Reading an antibody interface one mutation at a time: worked problems

The target is an AMP-binding enzyme from Microbacteriaceae, and the sequence shown may be only one domain of it.

Target sequence: MERALASLPGCEACCAVALPDSKLGSIVAVVVEGDADALPTKAQMLGHLRAHLAPQFVPHRLYRAQLLPRTAGGKIRRAAVLDLVTAGEAVRL

Starting antibody, heavy and light variable domains: VH: QVQLVQSGAEVRKPGASTKVSCKASGYSFTDHAIHWVRQAPGQGLEWMGIIVPYDGSATYAQKLQGRVTMTRDTSTSTVYMELSSLRSEDTAVYYCARIHQEEEGKKRVEDYWGQGTLVTVSS VL: QSVLTQPSSVSGTPGQRVTISCSGSSSNIGRLNVNWYQQLPGTAPKLLIYGNNKRASGVPDRFSGSKSGTSASLAISGLQSEDEADYYCAAQDLSLRASVFGGGTKLTVL

Predicted starting complex, target first:
């Protein structure tokens, strides 16, 4: 999911997180770093993902956030991204 | 209608514990996190922590770590906040809140708060 | 001690414009969104502004938010007596891994 979306210009920084869902139990969402006017549209992101992934591997939900937290070594901290999504910091697409 | 209804006011002695409940209705309980925020008399808001009702995972404010526990009962759509080793400075109104979730293309964004629970710690 | 710094009080007369400042750091306001809450006397807080400058549902357009660097501002134009309340800024903090609030500002309408 992350590698497929990251090949779309503007979506190079992204992170997959597991979220609770009342219908499915748990879903995979992808959070993309960027502002609305700097990112591709939701439709462009989904079209790109569907072109590169089998249907069962397309994420159920997309978010954008201004910042994806990183370690000192520059790696995106998945747990910190989940914290921000849970706290309402990300915009659901 | 989304509603958060909290348990009634409590009086506790120093060193005791308190457990405040927050019953949710009008939405899918497991789909939204619940924050706990307290307010001492005449003071500002203090974030205590957040619970994810689906799996019961919680994160607590660092200054309260070790004294606070947040739990939930999905069968009653209720979250609980328990604070132990109470001190006089823990006297406050305790709020539960479901915070906003911004969604692109939608303009209606709001949050929901419980009515507050006064916990008084006096000797 | 509040992580975010607000003036303890501001005042204005009906019809005027007032602003409430909120000062933070690069671990919160500098990189993450600012939200504003209104608390009327004897009531729970209510979301007023989210995402730095967007109004929550039902909030009149005379309320506006802005952010520059590590500081944020809530502006209330056309001040009305029902605007008398306490106002809090809030943000996520990356260092504390927590939500943080300002100390609150009491707005008095004279």
């Amino acid at each position: 999911m992350e590698r497929a979306l990251a090949s779309l210009p503007g979506c190079e920084a992204c992170c997959a997180v597991a979220l609770p869902d009342s219908k499915l139990g748990s879903i995979v969402a992808v959070v993309v770093e960027g502002d609305a006017d700097a990112l591709p549209t939701k439709a462009q992101m989904l079209g790109h993902l569907r072109a590169h992934l089998a249907p069962q591997f397309v994420p159920h939900r997309l978010y954008r956030a201004q910042l994806l937290p990183r370690t000192a070594g520059g790696k995106i901290r998945r747990a910190a991204v989940l914290d921000l999504v849970t706290a309402g910091e990300a915009v659901r697409l | 209608q989304v509603q958060l209804v909290q348990s009634g006011a409590e009086v506790r002695k120093p060193g005791a514990s308190t457990k405040v409940s927050c019953k949710a209705s009008g939405y899918s309980f497991t789909d939204h996190a619940i924050h706990w925020v307290r307010q001492a008399p005449g003071q500002g808001l203090e974030w205590m922590g957040i619970i994810v009702p689906y799996d019961g995972s919680a994160t607590y404010a660092q200054k309260l770590q070790g004294r606070v526990t947040m739990t939930r009962d999905t069968s009653t759509s209720t979250v609980y906040m328990e604070l132990s080793s109470l001190r006089s400075e823990d006297t406050a109104v305790y709020y539960c809140a479901r915070i906003h979730q911004e969604e692109e293309g939608k303009k209606r964004v709001e949050d929901y708060w419980g009515q507050g629970t006064l916990v008084t710690v006096s000797s | 001690q509040s992580v975010l710094t607000q003036p303890s009080s501001v005042s204005g007369t009906p019809g005027q414009r007032v602003t409430i400042s909120c000062s933070g750091s690069s671990s919160n306001i500098g990189r993450l969104n600012v939200n504003w809450y209104q608390q009327l006397p004897g009531t729970a807080p209510k979301l007023l502004i989210y995402g730095n400058n967007k109004r929550a549902s039902g909030v009149p357009d005379r309320f506006s938010g802005s952010k520059s660097g590590t500081s944020a501002s809530l502006a209330i134009s056309g001040l009305q007596s029902e605007d008398e309340a306490d106002y809090y800024c809030a943000a996520q903090d990356l260092s504390l891994r927590a939500s943080v609030f300002g100390g609150g500002t009491k707005l008095t309408v004279l």

Every verdict on binding below is a prediction that rests on a modelled interface; the structures are computed too, and nothing here has been measured.

Problem: Residues are numbered sequentially along each chain as shown. The first candidate carries the mutation heavy E104Y, in CDR-H3. In the starting design, E104 forms a salt bridge with the target's R64, shares a backbone-to-backbone hydrogen bond with R92 and packs against L93. How does heavy E104Y look for binding?

Solution: Poor; binding is predicted to deteriorate sharply, so the starting design remains the best design so far. The model finds no reliable placement for Y104. A likely reason is charge: tyrosine is neutral and cannot form a salt bridge with R64.

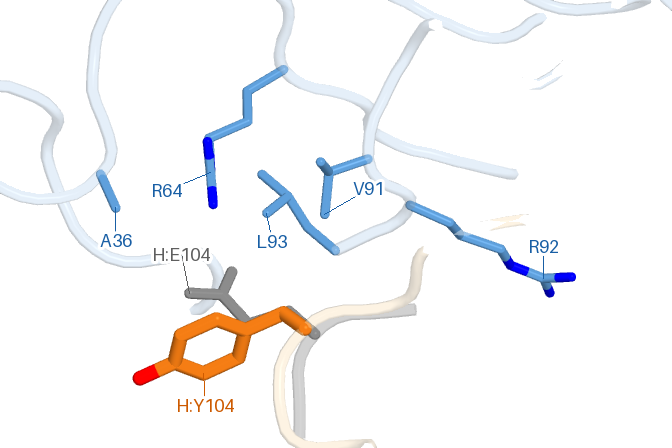
Close-up of heavy E104Y with target residues A36, R64, V91, R92 and L93; the old side chain is gray, the new one orange and the target blue. In every panel, a dashed line is a polar contact in that particular model; a bond that most other predictions lack is treated as absent in the text.

Problem: Two positions earlier in CDR-H3, the next candidate has heavy E102Y. E102 packs against the target's V91, and its backbone hydrogen-bonds with the backbone of R92. What's the effect of heavy E102Y on binding to the target?

Solution: Negative, and by a large margin in the prediction. The mutation is dropped. Y102 gets no trustworthy position in the model. The contacts don't fully explain this, since a tyrosine might be expected to pack against a valine; the lost negative charge, in a region that holds R92, may matter.

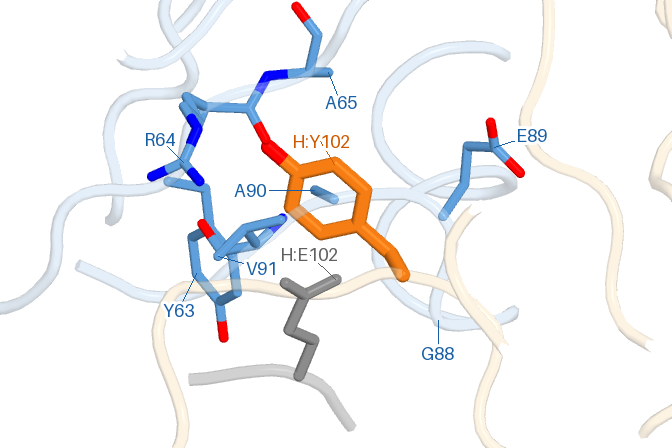
Heavy E102Y laid onto the earlier design's pose, near target residues Y63, R64, A65, G88, E89, A90 and V91.

Problem: Heavy Q101 is also in CDR-H3. Its side chain hydrogen-bonds to the backbone of A90, in a loop of the target. Evaluate heavy Q101Y: better binder, worse binder, or equivalent?

Solution: Worse binder, with a large predicted loss, and Q101 stays. No dependable pose emerges for Y101. Tyrosine is bulkier than glutamine and lacks its amide group, so it is probably a poor stand-in for a side chain that bonds to the target's backbone.

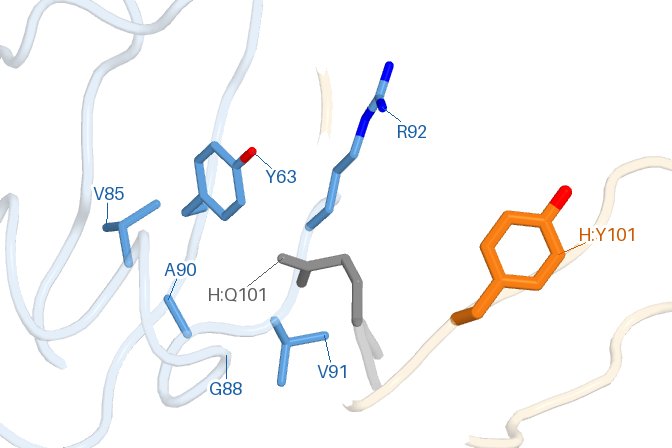
Heavy Q101Y laid onto the earlier design's pose, near target residues Y63, V85, G88, A90, V91 and R92.

Problem: Now the light chain. R31, in CDR-L1, packs against L67 in a target loop. The mutation is light R31Y. Is it a neutral change as far as binding goes?

Solution: No, it's detrimental: the predicted drop is large, and R31 is kept. The model cannot place Y31 with confidence. The listed contact doesn't explain the result, because an aromatic ring could reasonably sit against a leucine. What is certainly lost is a positive charge, which may count for something here.

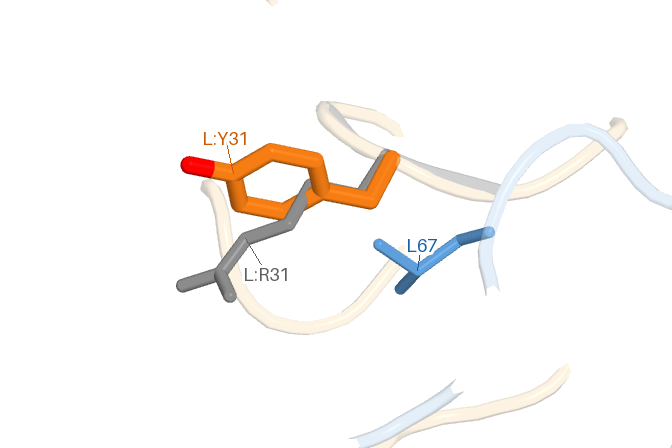
Light R31Y laid onto the earlier design's pose, with target residue L67.

Problem: Back at heavy 104, the glutamate is still in place, with its salt bridge to R64, its backbone bond to R92 and its packing on L93. This candidate has heavy E104L. Sort it into one of three bins: stronger binder, weaker binder, or no change.

Solution: Weaker binder, by prediction, though the loss is plain rather than large. The mutation is not kept. L104 holds on to the backbone bond with R92 and the packing on L93, but the salt bridge with R64 is gone. Elsewhere, light N33 loses a hydrogen bond to Q66. Leucine can supply greasy contact but no charge, which is probably what R64 misses.

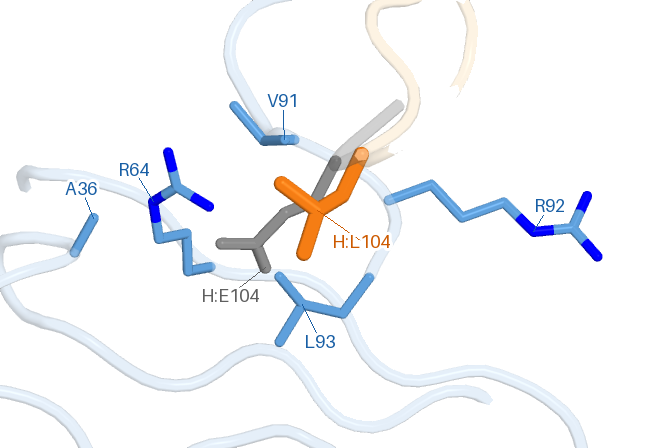
Close-up of heavy E104L with target residues A36, R64, V91, R92 and L93.

Problem: Light Q92 lies in CDR-L3 and packs against L84 and A87, both on helical parts of the target. How does light Q92K look for binding?

Solution: Poor; the prediction is a steep decline, and Q92 remains. K92 has no settled position in the model. A likely cause is that lysine brings a positive charge to a spot where the neighbors are a leucine and an alanine, neither of which can pair with it.

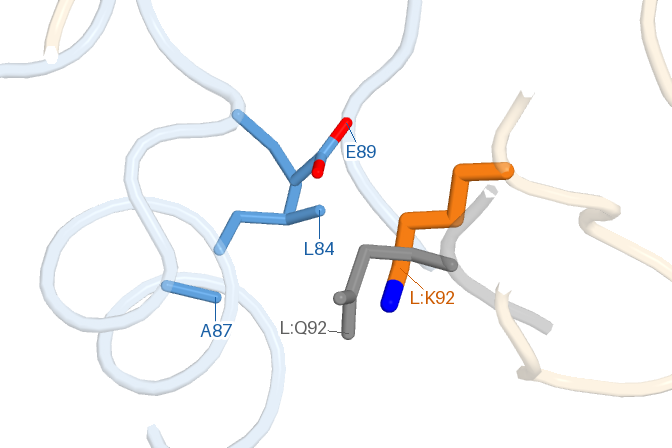
Close-up of light Q92K with target residues L84, A87 and E89.

Problem: Heavy A33, in CDR-H1, makes only marginal contact with T86, on a target helix. The candidate replaces it with an acid, heavy A33D. What's the effect on binding to the target?

Solution: Negative; the computed loss is large even though the original contact is slight. The alanine stays. D33 cannot be placed reliably. Aspartate is larger than alanine and charged, and either property could be unwelcome at a position filled by a small, neutral side chain.

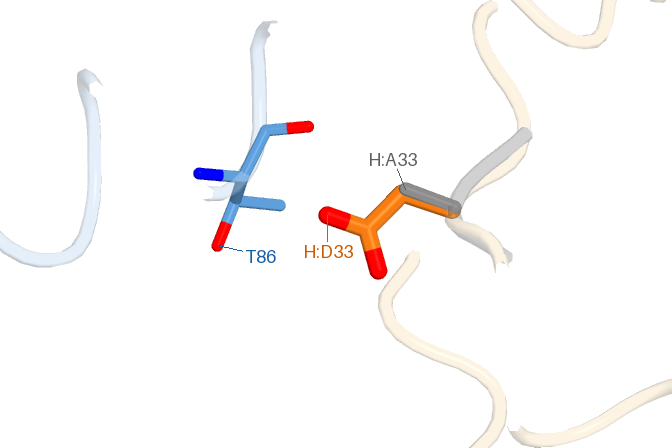
Heavy A33D laid onto the earlier design's pose, with target residue T86.

Problem: Heavy E103, in the middle of the acidic stretch of CDR-H3, packs against the target's R92. The mutation heavy E103D keeps the negative charge and shortens the side chain. Evaluate it: better binder, worse binder, or equivalent?

Solution: Worse binder, and the model expects it to be much worse. E103 is retained. D103 has no credible pose. Since the charge is unchanged, the shorter reach of aspartate is the natural suspect.

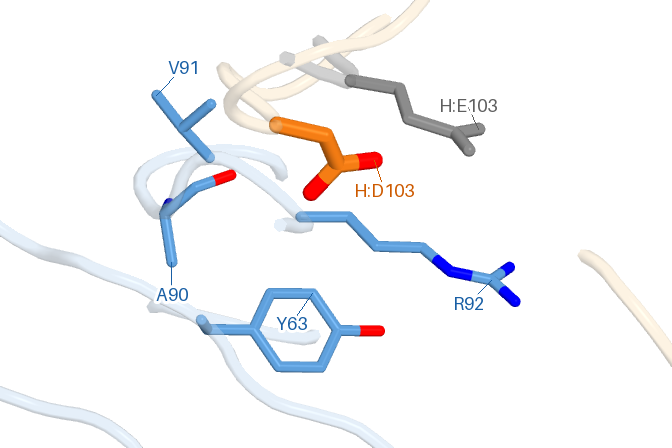
Heavy E103D laid onto the earlier design's pose, near target residues Y63, A90, V91 and R92.

Problem: At the same position, with E103 still packed against R92, the next candidate goes the other way on charge: heavy E103R. Is this a neutral change as far as binding goes?

Solution: No, it's detrimental, again with a large predicted loss, and the glutamate stays. The model gives R103 no firm location. Here the side chain is long enough, but its positive charge would face the like charge of R92, so repulsion is a plausible reason.

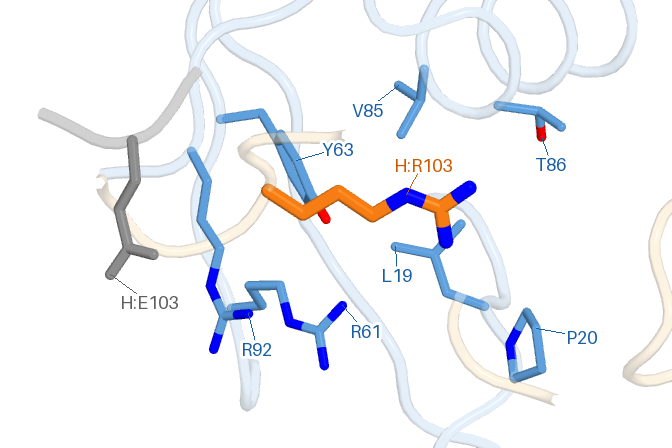
Heavy E103R laid onto the earlier design's pose, near target residues L19, P20, R61, Y63, V85, T86 and R92.

Problem: Heavy A33, the small residue that just grazes T86, comes up again, this time with a long basic side chain: heavy A33K. Sort it into one of three bins: stronger binder, weaker binder, or no change.

Solution: Weaker binder, with a severe loss predicted. A33 is kept. As with aspartate, no believable placement results. Both replacements are larger than alanine and both are charged, so these two candidates cannot say whether size or charge does the harm.

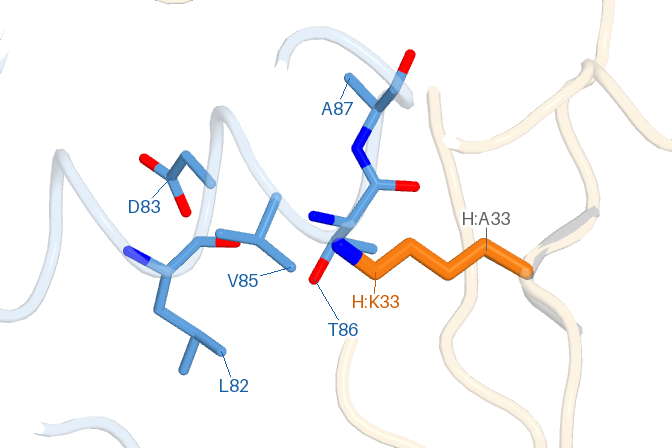
Heavy A33K laid onto the earlier design's pose, near target residues L82, D83, V85, T86 and A87.

Problem: A third mutation at heavy 104 removes the side chain altogether: heavy E104G. At stake are the salt bridge with R64, the backbone bond with R92 and the packing on L93. How does heavy E104G look for binding?

Solution: Poor; binding is predicted to fall a long way, and E104 stays. The model has no confidence in where G104 sits. Glycine offers neither the charge for R64 nor a side chain to cover L93, which fits with leucine, able to do the second job, losing less.

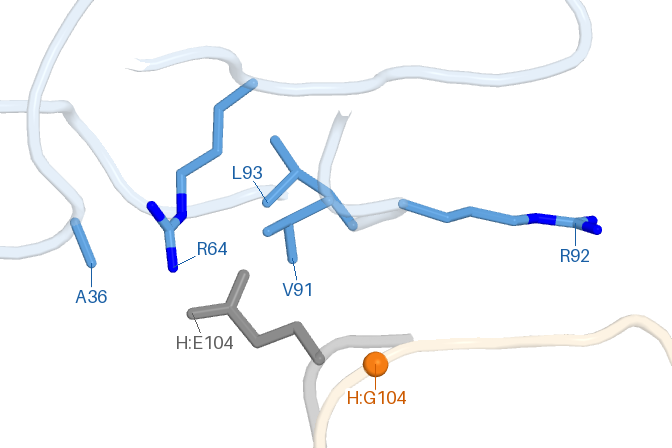
Close-up of heavy E104G with target residues A36, R64, V91, R92 and L93.

Problem: Heavy Y54, in CDR-H2, packs against P20 and G25 and hydrogen-bonds to the backbone of G25. The mutation heavy Y54A trims it to a methyl group. What's the effect on binding to the target?

Solution: Positive, by prediction, and plainly so. Heavy Y54A is carried forward and becomes part of the best design so far. A54 packs against P20 and D21. Around it, T30 gains a hydrogen bond and packing with S22, and V52 now packs against P20, while S28 and D31 lose their hydrogen bonds to S22. One reading is that the smaller side chain lets its neighbors settle differently against the target.

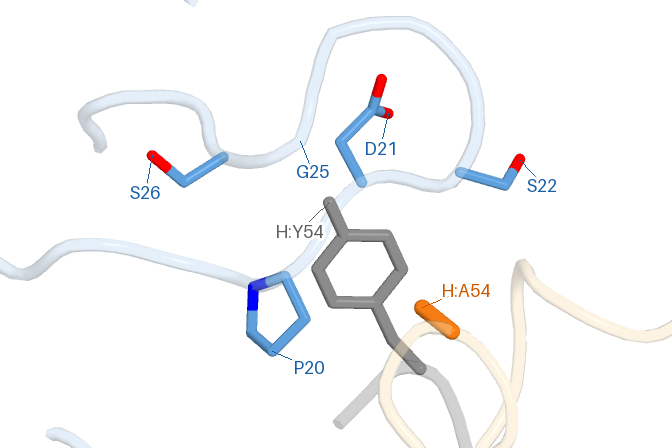
Close-up of heavy Y54A with target residues P20, D21, S22, G25 and S26.

Problem: With heavy A54 now in place, attention returns to light R31, which packs against L67. The candidate adds light R31F. Evaluate it: better binder, worse binder, or equivalent?

Solution: Worse binder, by a wide predicted margin; R31 stays. F31 receives no secure pose. Like tyrosine before it, phenylalanine should be at ease beside a leucine, so packing alone doesn't account for the result. Both aromatic replacements give up arginine's positive charge, the one loss they clearly share.

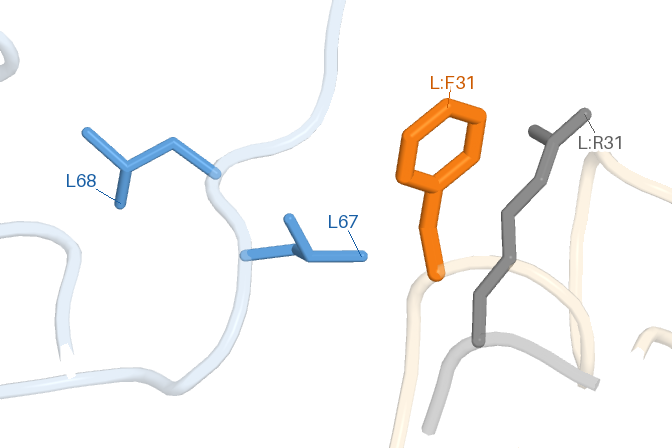
Close-up of light R31F with target residues L67 and L68.

Problem: Heavy E102 still packs against V91 and shares its backbone bond with R92. This candidate has heavy E102M, an uncharged side chain of similar length. Is it a neutral change as far as binding goes?

Solution: No, it's detrimental, and the model puts the loss as large. E102 is kept. M102 cannot be positioned with any certainty. Methionine could well pack against a valine, so the contacts again leave the result partly unexplained; loss of the negative charge is common to both mutations tried here.

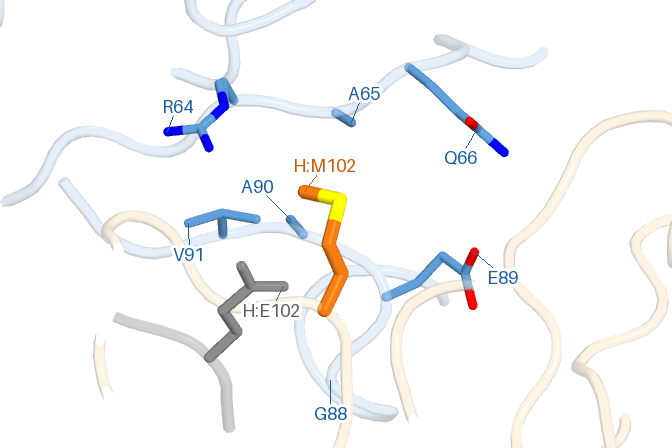
Heavy E102M laid onto the earlier design's pose, near target residues R64, A65, Q66, G88, E89, A90 and V91.

Problem: Next to A54 in CDR-H2, heavy D55 packs against P20. The mutation is heavy D55L. Sort it into one of three bins: stronger binder, weaker binder, or no change.

Solution: Weaker binder, a plain loss in the prediction, and D55 remains. L55 gives up P20 and has only a faint contact with S26. S28 regains a hydrogen bond to S22 and I99 packs against A87, but T30 loses its bond to S22, A54 loses D21, and D31 ends up near D21. Those last two are both acids, so their repulsion may add to the cost.

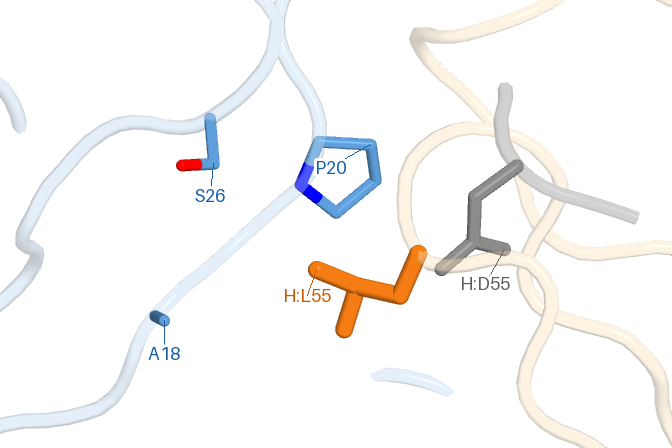
Close-up of heavy D55L with target residues A18, P20 and S26.

Problem: Light Q92 still packs against L84 and A87. This candidate puts an aromatic ring there: light Q92Y. How does it look for binding?

Solution: Promising: binding is predicted to improve, clearly though not dramatically. Light Q92Y joins heavy Y54A in the best design so far. Y92 packs against L84, A87 and E89. In exchange, light L32 no longer packs against E89, and N33 loses its packing and one hydrogen bond there but keeps its backbone bond to E89. The large, uncharged ring probably covers the greasy patch better than glutamine does, where lysine brought an unpaired charge.

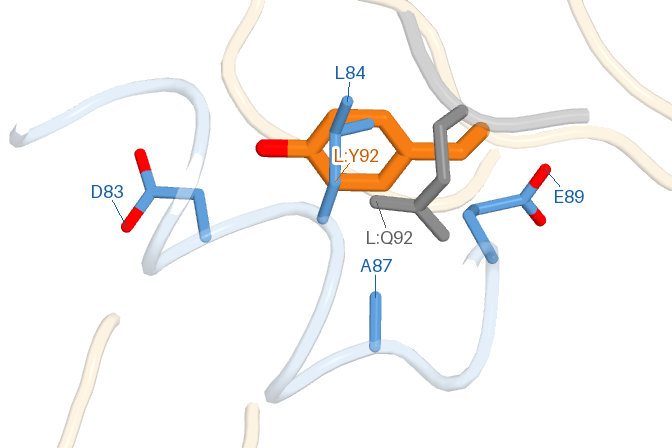
Close-up of light Q92Y with target residues D83, L84, A87 and E89.

The best design overall carries two mutations, heavy Y54A and light Q92Y, and is predicted to bind far better than the starting antibody.

Final sequence: VH: QVQLVQSGAEVRKPGASTKVSCKASGYSFTDHAIHWVRQAPGQGLEWMGIIVPADGSATYAQKLQGRVTMTRDTSTSTVYMELSSLRSEDTAVYYCARIHQEEEGKKRVEDYWGQGTLVTVSS VL: QSVLTQPSSVSGTPGQRVTISCSGSSSNIGRLNVNWYQQLPGTAPKLLIYGNNKRASGVPDRFSGSKSGTSASLAISGLQSEDEADYYCAAYDLSLRASVFGGGTKLTVL

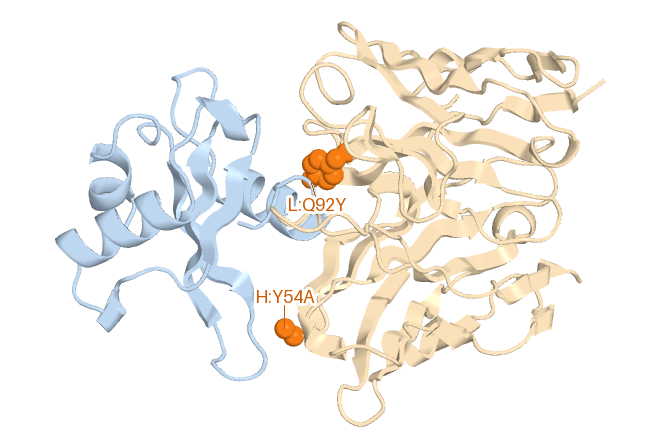
The whole final complex, with the target pale blue, the binder pale orange and the side chains that differ from the start shown as orange spheres.

What does this target want from a binder? The predictions favor an acidic CDR-H3 on the heavy chain, set against the target's R64 and the loop from A90 to L93. Position 104 calls for glutamate, whose charge answers R64; leucine costs less than tyrosine or glycine but still costs. Position 103 appears to need both the negative charge and the full length of glutamate beside R92. Position 102 also favors glutamate over tyrosine or methionine, for reasons the contacts only partly show. At 101, glutamine is preferred to tyrosine, the only alternative tried.

Elsewhere on the heavy chain, the predictions favor a small residue at 54, near P20 and D21, and aspartate rather than leucine at 55. Position 33 is best left as alanine rather than given a charged side chain; larger neutral residues are untested there.

On the light chain, position 92 favors a broad, uncharged aromatic ring against L84 and A87, and a lysine is to be avoided. Position 31 favors arginine over tyrosine or phenylalanine, even though its neighbor is a leucine. The final model also shows light R97 in a salt bridge with D83, a pairing worth preserving, although no mutation tests it.